Sequence variants of a minibinder against an OmpR/PhoB-type domain

The target was an OmpR/PhoB-type domain-containing protein from Eubacteriales.

Target sequence: MLNAVMSVLDGFENTKRVVEEKLCAKLVFEGIEIDISRRLIYRGKSEIKTTFVEFEILHLLARNPGKVFSKEQIYDIVWKEPYSGDYNIVMSHIRNLREKIEDNPSKPIYIQTVWGVGYRFNKNLSNSL

Starting binder sequence: GPYDNLTDEEFRLGQAGDYFYSEYERGELKDLRKYMAEFSKKELKIIRKYMARKAREMAAAAQ

Predicted structure:
């Protein structure tokens, strides 16, 4: 009886561990890691400090690699309110984010402008687990 | 799609144009000089076209 109970408990803990291992709390790309649960960003071993809004924009774009988001969509999703026509606020946050995560913000490899449409996270980066 | 016609060069120089417009509007001349030096005269001519396009888009959005 005790051995059968211990066998059931071992099976439960193993199942729980497998479920926890399947929950992805990180986005990992070439040269950048985004820890969603801890709200941390790494460029190699260096932690990159961002504002709340900068993190939310990066997370939005990076969880959808290659998808182009308009300034209106970014605003509506991140500020959770209708776009007010303040065109510069999204551009300003993208610029500040690029300064923090791009090695060369004039030749960005992570956050790209799609002229006439919006912004995207680069789909051609190698995904590391 | 709406951006299918860009060459890789045009796409790359468009990124630089977006950055240079932002730095120009902020008055960051040191950063402008630093990164402009990484581009040829031919490339900078194209970049200026993108900056001018951005300026027109910003002016239209202000109305």
């Amino acid at each position: 009886m005790l051995n059968a109970v211990m066998s059931v408990l071992d099976g439960f803990e193993n199942t729980k561990r497998v479920v926890e291992e399947k929950l992805c709390a990180k986005l990992v790309f070439e040269g950048i890691e985004i820890d969603i649960s801890r709200r941390l960003i790494y460029r190699g071993k260096s932690e990159i400090k961002t504002t709340f809004v900068e993190f939310e924009i990066l997370h939005l774009l990076a969880r959808n690699p290659g998808k182009v988001f308009s300034k209106e969509q970014i605003y509506d999703i991140v500020w959770k309110e209708p776009y007010s026509g303040d065109y510069n606020i999204v551009m300003s946050h993208i610029r500040n984010l690029r300064e923090k995560i791009e090695d060369n913000p004039s030749k960005p490899i992570y956050i790209q402008t799609v002229w006439g449409v919006g912004y995207r996270f680069n789909k051609n980066l190698s995904n590391s687990l | 799609g709406p951006y299918d016609n860009l060459t890789d060069e045009e796409f790359r120089l468009g990124q630089a144009g977006d950055y240079f417009y932002s730095e120009y509007e902020r008055g960051e001349l040191k950063d402008l000089r630093k990164y402009m030096a990484e581009f040829s005269k031919k490339e900078l001519k194209i970049i200026r076209k993108y900056m001018a396009r951005k300026a027109r888009e910003m002016a239209a959005a202000a109305q």

All structures and binding outcomes described here were predicted by computation, not measured.

In the first design, binding after R26→S and E38→Q was predicted to be reduced. In the starting binder, R26 on helix 1 lay against the target's like-charged R95, while E38 on helix 2 hydrogen-bonded to target N104 and formed a salt bridge with target K107. The variant could not be placed reliably on the target, so its contacts were unknown. Glutamine lacks the charge for a salt bridge, a plausible cost, but neither mutation was tested alone. The starting design remained the running best.

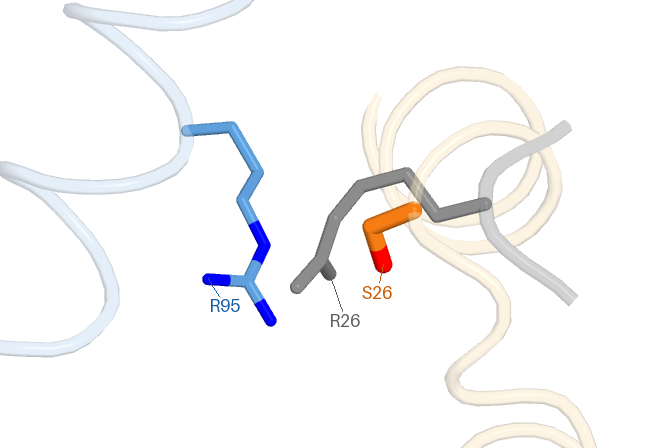
R26→S beside target R95, with the variant laid onto the earlier design's pose and the old side chain in gray, the new one in orange and the target in blue. Only one of the repeated predictions is pictured each time, with dashes for its possible hydrogen bonds; the description keeps to bonds found in a majority of the models.

The pair D31→K and F39→Y was expected to improve binding. On binder helix 2, D31 had placed a negative charge near target E99. Lysine turned that encounter into a salt bridge, although it also approached the positive target R95. In the following loop, tyrosine kept the phenylalanine's packing against target K107 and added hydrogen bonds to the side chain and backbone of target S106. Either the charge reversal or the new hydroxyl could have supplied the gain, and both mutations were carried forward.

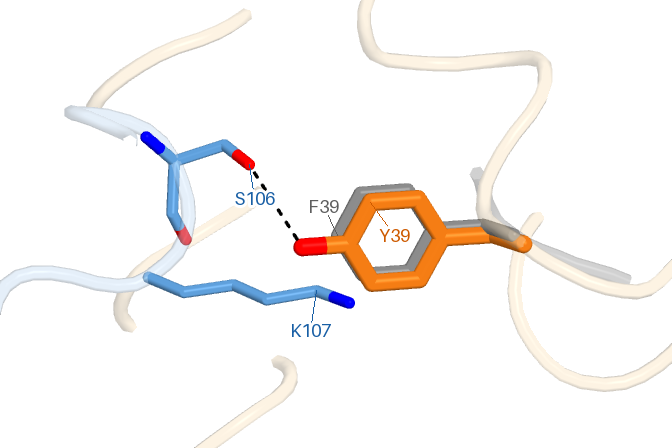
F39→Y with target S106 and K107.

Compared with the running best, Y50→F gave far stronger predicted binding. Both rings packed from binder helix 3 against target W115, and removing the hydroxyl may have suited that largely nonpolar contact. Binder Y3 also shifted from target V114 and V117 to W115 and G116, while binder R53 left W115. These modest changes did not fully explain so large an effect. The mutation was kept.

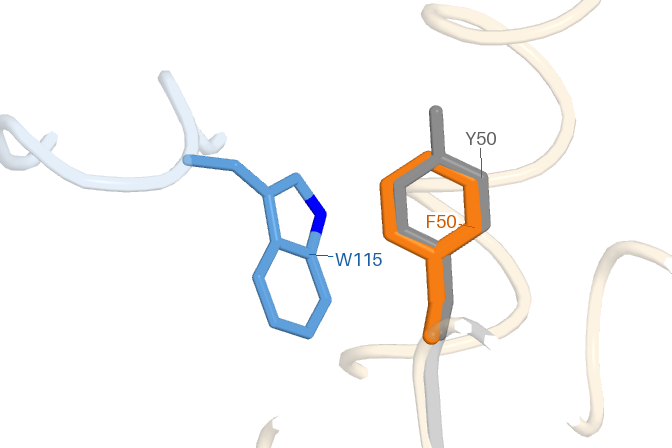
Y50→F with target W115.

When A16→S was modeled, the complex was destabilized. This residue of binder helix 1 kept its backbone hydrogen bond with target S106, and serine added another to the same backbone. However, binder E38 lost its links to target N104 and K107, and binder Y39 lost its bond to the S106 backbone. The new hydrogen bond apparently cost more among its neighbors than it returned, and alanine was retained.

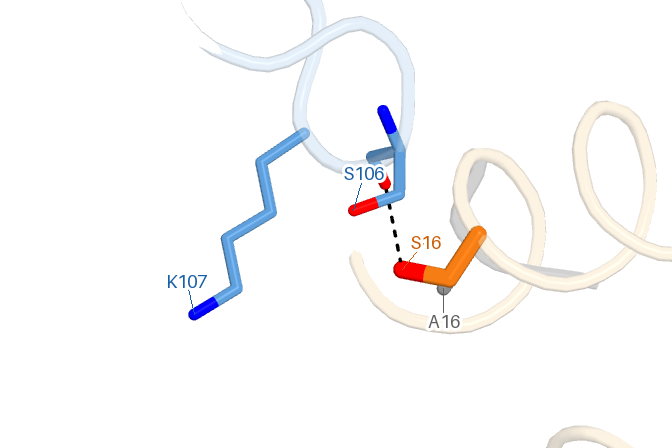
A16→S with target S106 and K107.

Binding was next evaluated for G14→F, which was predicted to hurt it. Glycine in binder helix 1 had made a backbone hydrogen bond to target W115. Phenylalanine replaced this with packing on target T113 and W115, and binder D18 lost its own contact with the tryptophan. A side chain here probably obstructed the close approach of the backbone. Glycine stayed.

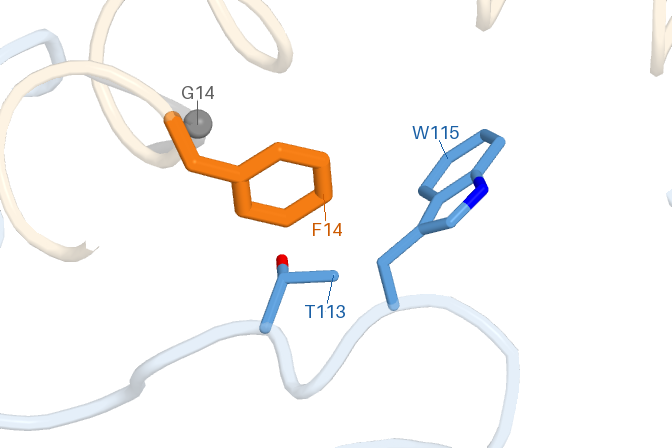
G14→F with target T113 and W115.

Predicted binding after R26→A was essentially unchanged. Alanine removed the positive charge beside target R95 and only grazed that residue. Binder Y19 gained packing on target R95 and E99, but binder E23 lost its salt bridge to R95. The gains and losses may have canceled, and the running best stood.

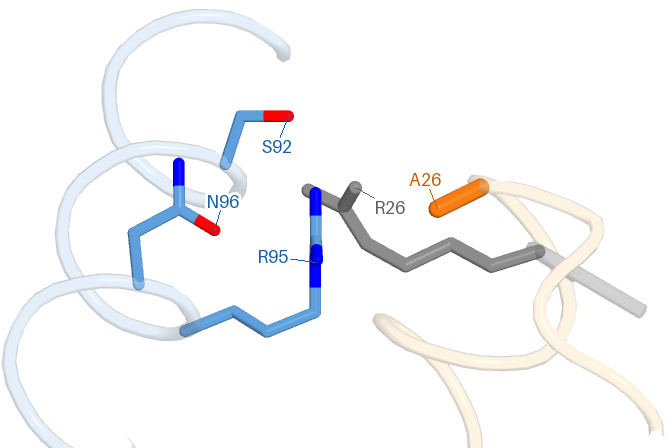
R26→A with target S92, R95 and N96.

Y19→S was expected to weaken binding greatly. From binder helix 1, the tyrosine had lain against target P105 and S106 and hydrogen-bonded to target E99. Serine touched only S106. Although it also carries a hydroxyl, it was presumably too short to span the target's loop and helix, and the mutation was dropped.

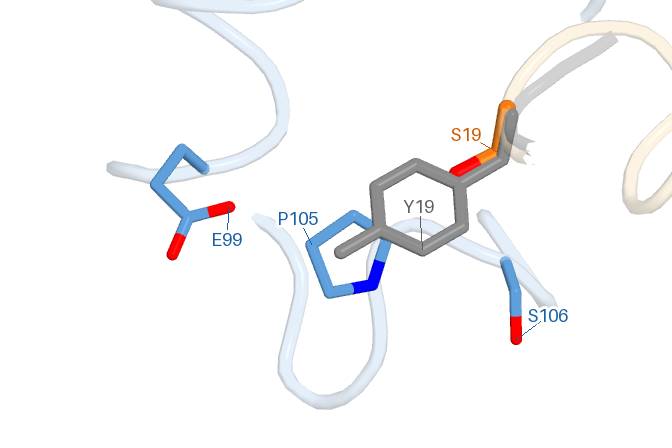
Y19→S with target E99, P105 and S106.

Against the running best, R26→A combined with R53→D was predicted to bind more strongly. Binder A26 rested on target R95. On binder helix 3, R53 had made no lasting target contact, and aspartate only brushed target W115. Because R26→A alone had been neutral, the gain pointed to R53→D or to the combination. Direct contacts did not explain it, although a lower positive charge on the binder may have mattered. Both mutations were carried forward.

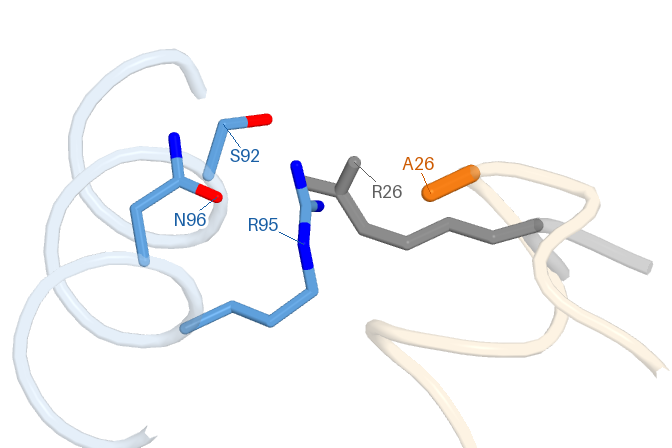
R26→A in the paired design, with target S92, R95 and N96.

When F20→M was modeled, the stability of the complex was about the same. Phenylalanine on binder helix 1 had touched target S106, whereas methionine found no steady partner. The salt bridge from binder E38 to target K107 also disappeared, suggesting that neither contact was indispensable. The mutation was not adopted.

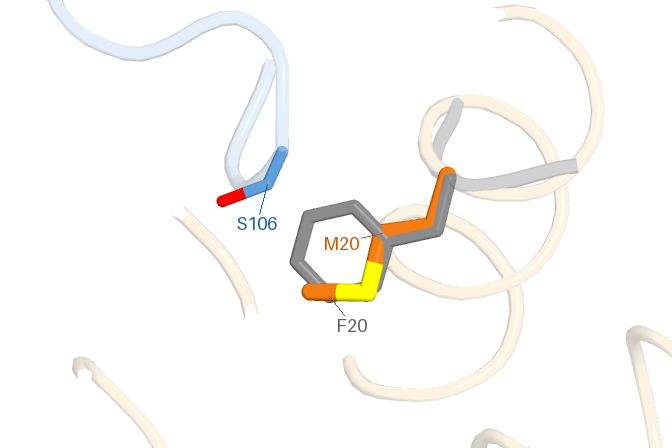
F20→M with target S106.

Y19→N and E23→Q were evaluated together and neither helped nor hurt predicted binding. Asparagine preserved the packing on target P105 and S106 but gave up target R95 and E99. One helical turn along the binder, glutamine replaced a like-charge encounter with E99 by a hydrogen bond, and binder Y35 also bonded to E99. These contacts may have compensated for the missing tyrosine. The running best was unchanged.

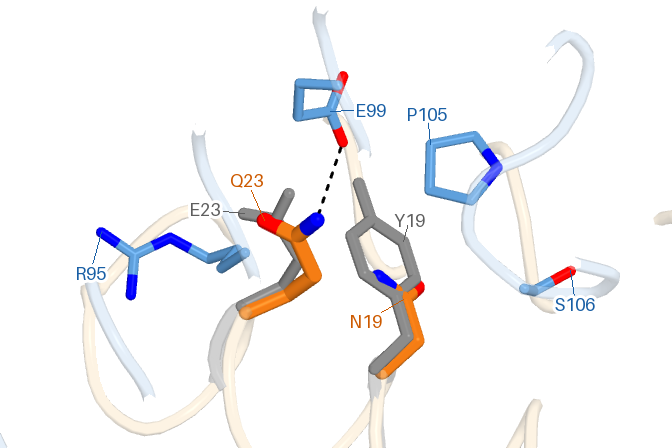
Y19→N and E23→Q with target R95, E99, P105 and S106.

Binding after F20→G was predicted to fall sharply, and no dependable arrangement of the complex emerged. Loss of the ring's contact with target S106 was an unlikely explanation, since methionine had lost it without penalty. More probably, flexible glycine weakened binder helix 1 or removed bulk that supported the fold. Phenylalanine was retained.

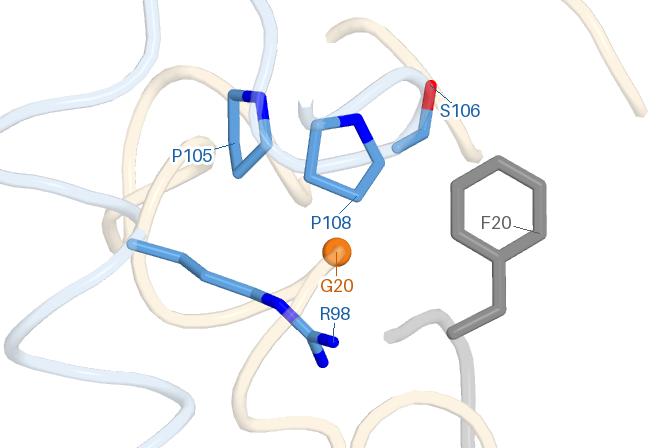
F20→G, laid onto the earlier design's pose, with target R98, P105, S106 and P108.

The combination of F20→Y and M58→R was expected to weaken binding. Tyrosine did not maintain the contact with target S106, while arginine on binder helix 3 lay against target N88 and M91, as methionine had. Binder Y19 also lost its hydrogen bond to target E99. A charge beside the nonpolar M91 may have been unfavorable, but the two effects could not be separated. Neither mutation was kept.

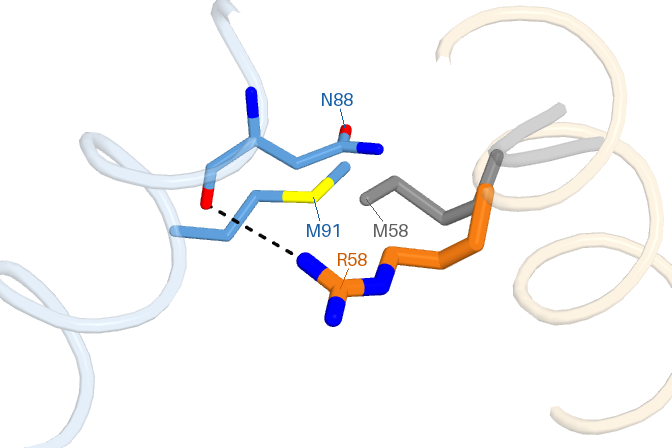
M58→R with target N88 and M91.

Relative to the running best, Q15→E gave weaker computed binding. Both residues packed from binder helix 1 onto target P108, Q112 and T113 and hydrogen-bonded to the T113 backbone, so their own contacts did not explain the difference. Partly burying a charge may have been costly, and the adjacent binder A16 lost its backbone bond with target S106. Glutamine stayed.

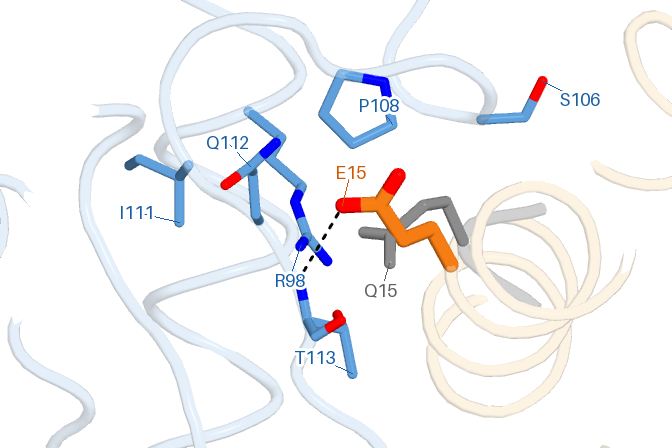
Q15→E with target R98, S106, P108, I111, Q112 and T113.

When G14→A and Y19→I were modeled together, the complex was destabilized. Like phenylalanine before it, alanine touched target W115 but lacked glycine's backbone hydrogen bond. Isoleucine packed on target R98, S106 and P108, giving up R95, E99 and P105, and had no polar group to offer E99. Either change could have been responsible, and both were discarded.

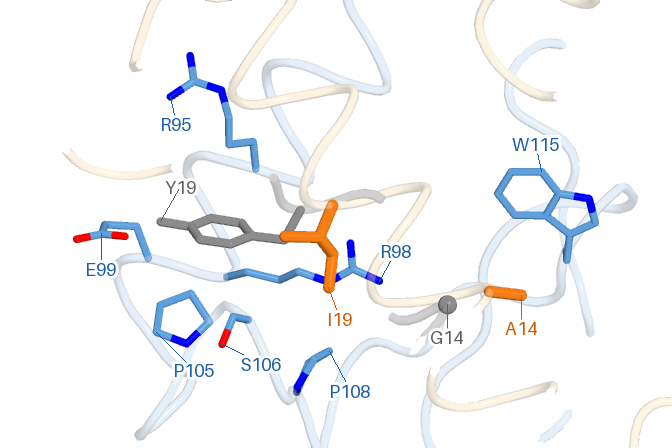
Y19→I and G14→A with target R95, R98, E99, P105, S106, P108 and W115.

Evaluation of Y19→H with Y35→M showed no clear help or harm to predicted binding. Histidine stayed against target P105 and S106 and hydrogen-bonded to S106 instead of E99. On binder helix 2, Y35 had covered target N104 and P105, whereas methionine made only glancing contact with S106. Histidine's new bonds and a restored salt bridge from binder E23 to target R95 may have offset the losses. The pair was not carried forward.

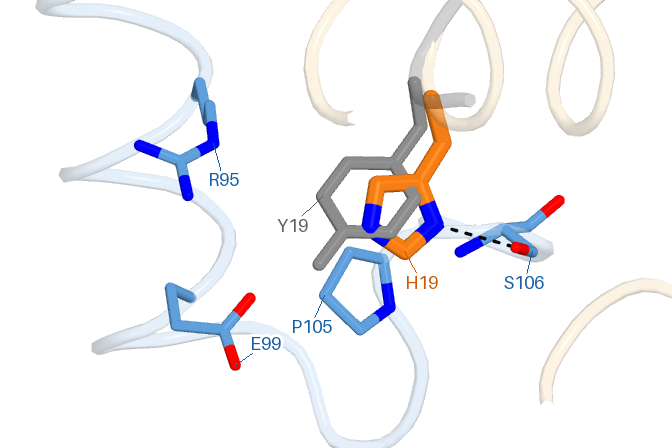
Y19→H with target R95, E99, P105 and S106.

Binding after Q15→W and S22→D was predicted to be reduced. Tryptophan kept glutamine's contacts with target P108, Q112 and T113, although binder F11 moved off Q112. Farther along binder helix 1, aspartate kept serine's contact with target R95 but lost target M91. Extra bulk at position 15 or a charge at position 22 might have been the cause, but the contacts did not settle which. The running best stood.

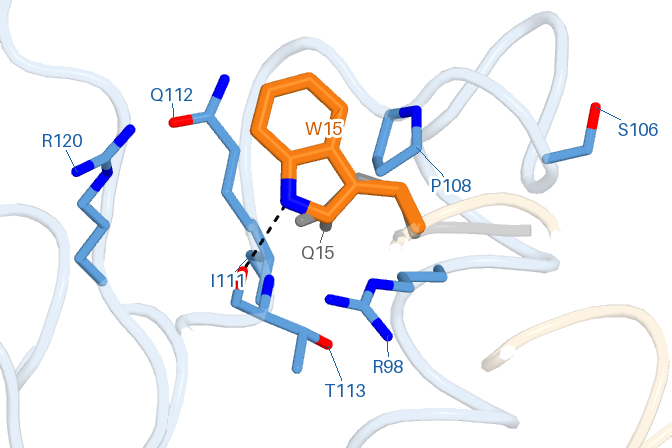
Q15→W with target residues including P108, Q112, T113 and R120.

Q15→N was expected to leave binding about as it was. The shorter amide lost target Q112 but kept its packing on target P108 and T113 and its bond to the T113 backbone, and it added a hydrogen bond to target R98. Together with the glutamate and tryptophan designs, this suggested that a neutral amide suited the site. Glutamine was retained.

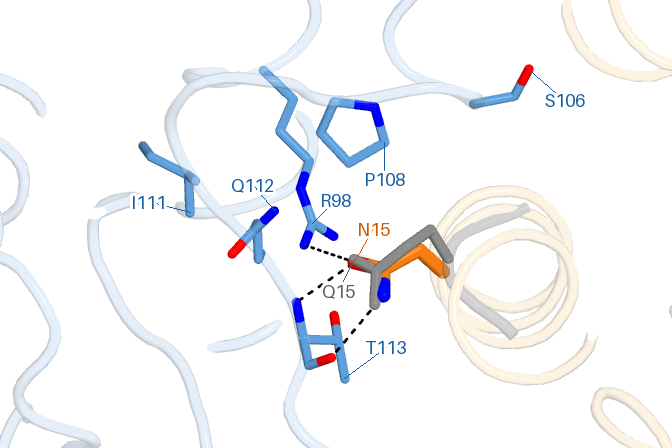
Q15→N with target R98, S106, P108, I111, Q112 and T113.

The best design overall carried R26→A, D31→K, F39→Y, Y50→F and R53→D. It was predicted to bind far better than the starting design, and its interface was modeled with confidence.

Final binder sequence: GPYDNLTDEEFRLGQAGDYFYSEYEAGELKKLRKYMAEYSKKELKIIRKFMADKAREMAAAAQ

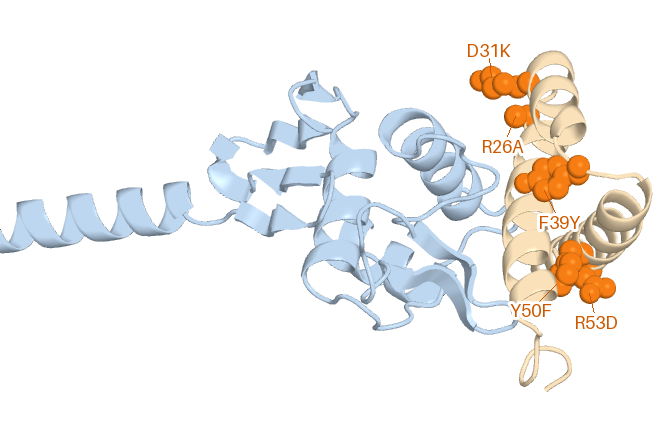
The whole final complex, with the target in pale blue, the binder in pale orange and the side chains that differ from the start as orange spheres.

Against this target, the predictions favored a binder whose first helix carried most of the interface. That helix did best with glycine at position 14 beside target W115, a neutral amide at 15 against the target T113 backbone, and alanine at 16 beside target S106. Binder D18 paired with target R98 but was never varied. At binder position 19, the tolerated side chains reached both target P105 and S106: tyrosine did so, as did asparagine and histidine, each tested only alongside a second mutation. Position 20 favored a large nonpolar residue, probably to support the binder itself.

Around that helix, the predictions favored phenylalanine at binder position 50 against target W115, the largest gain from a single mutation. They also favored two pairs: binder K31 facing target E99 with binder Y39 bonding to target S106, and binder A26 with D53. The changes to avoid were added bulk at position 14, a negative charge at 15, serine at 16 or 19, and glycine at 20.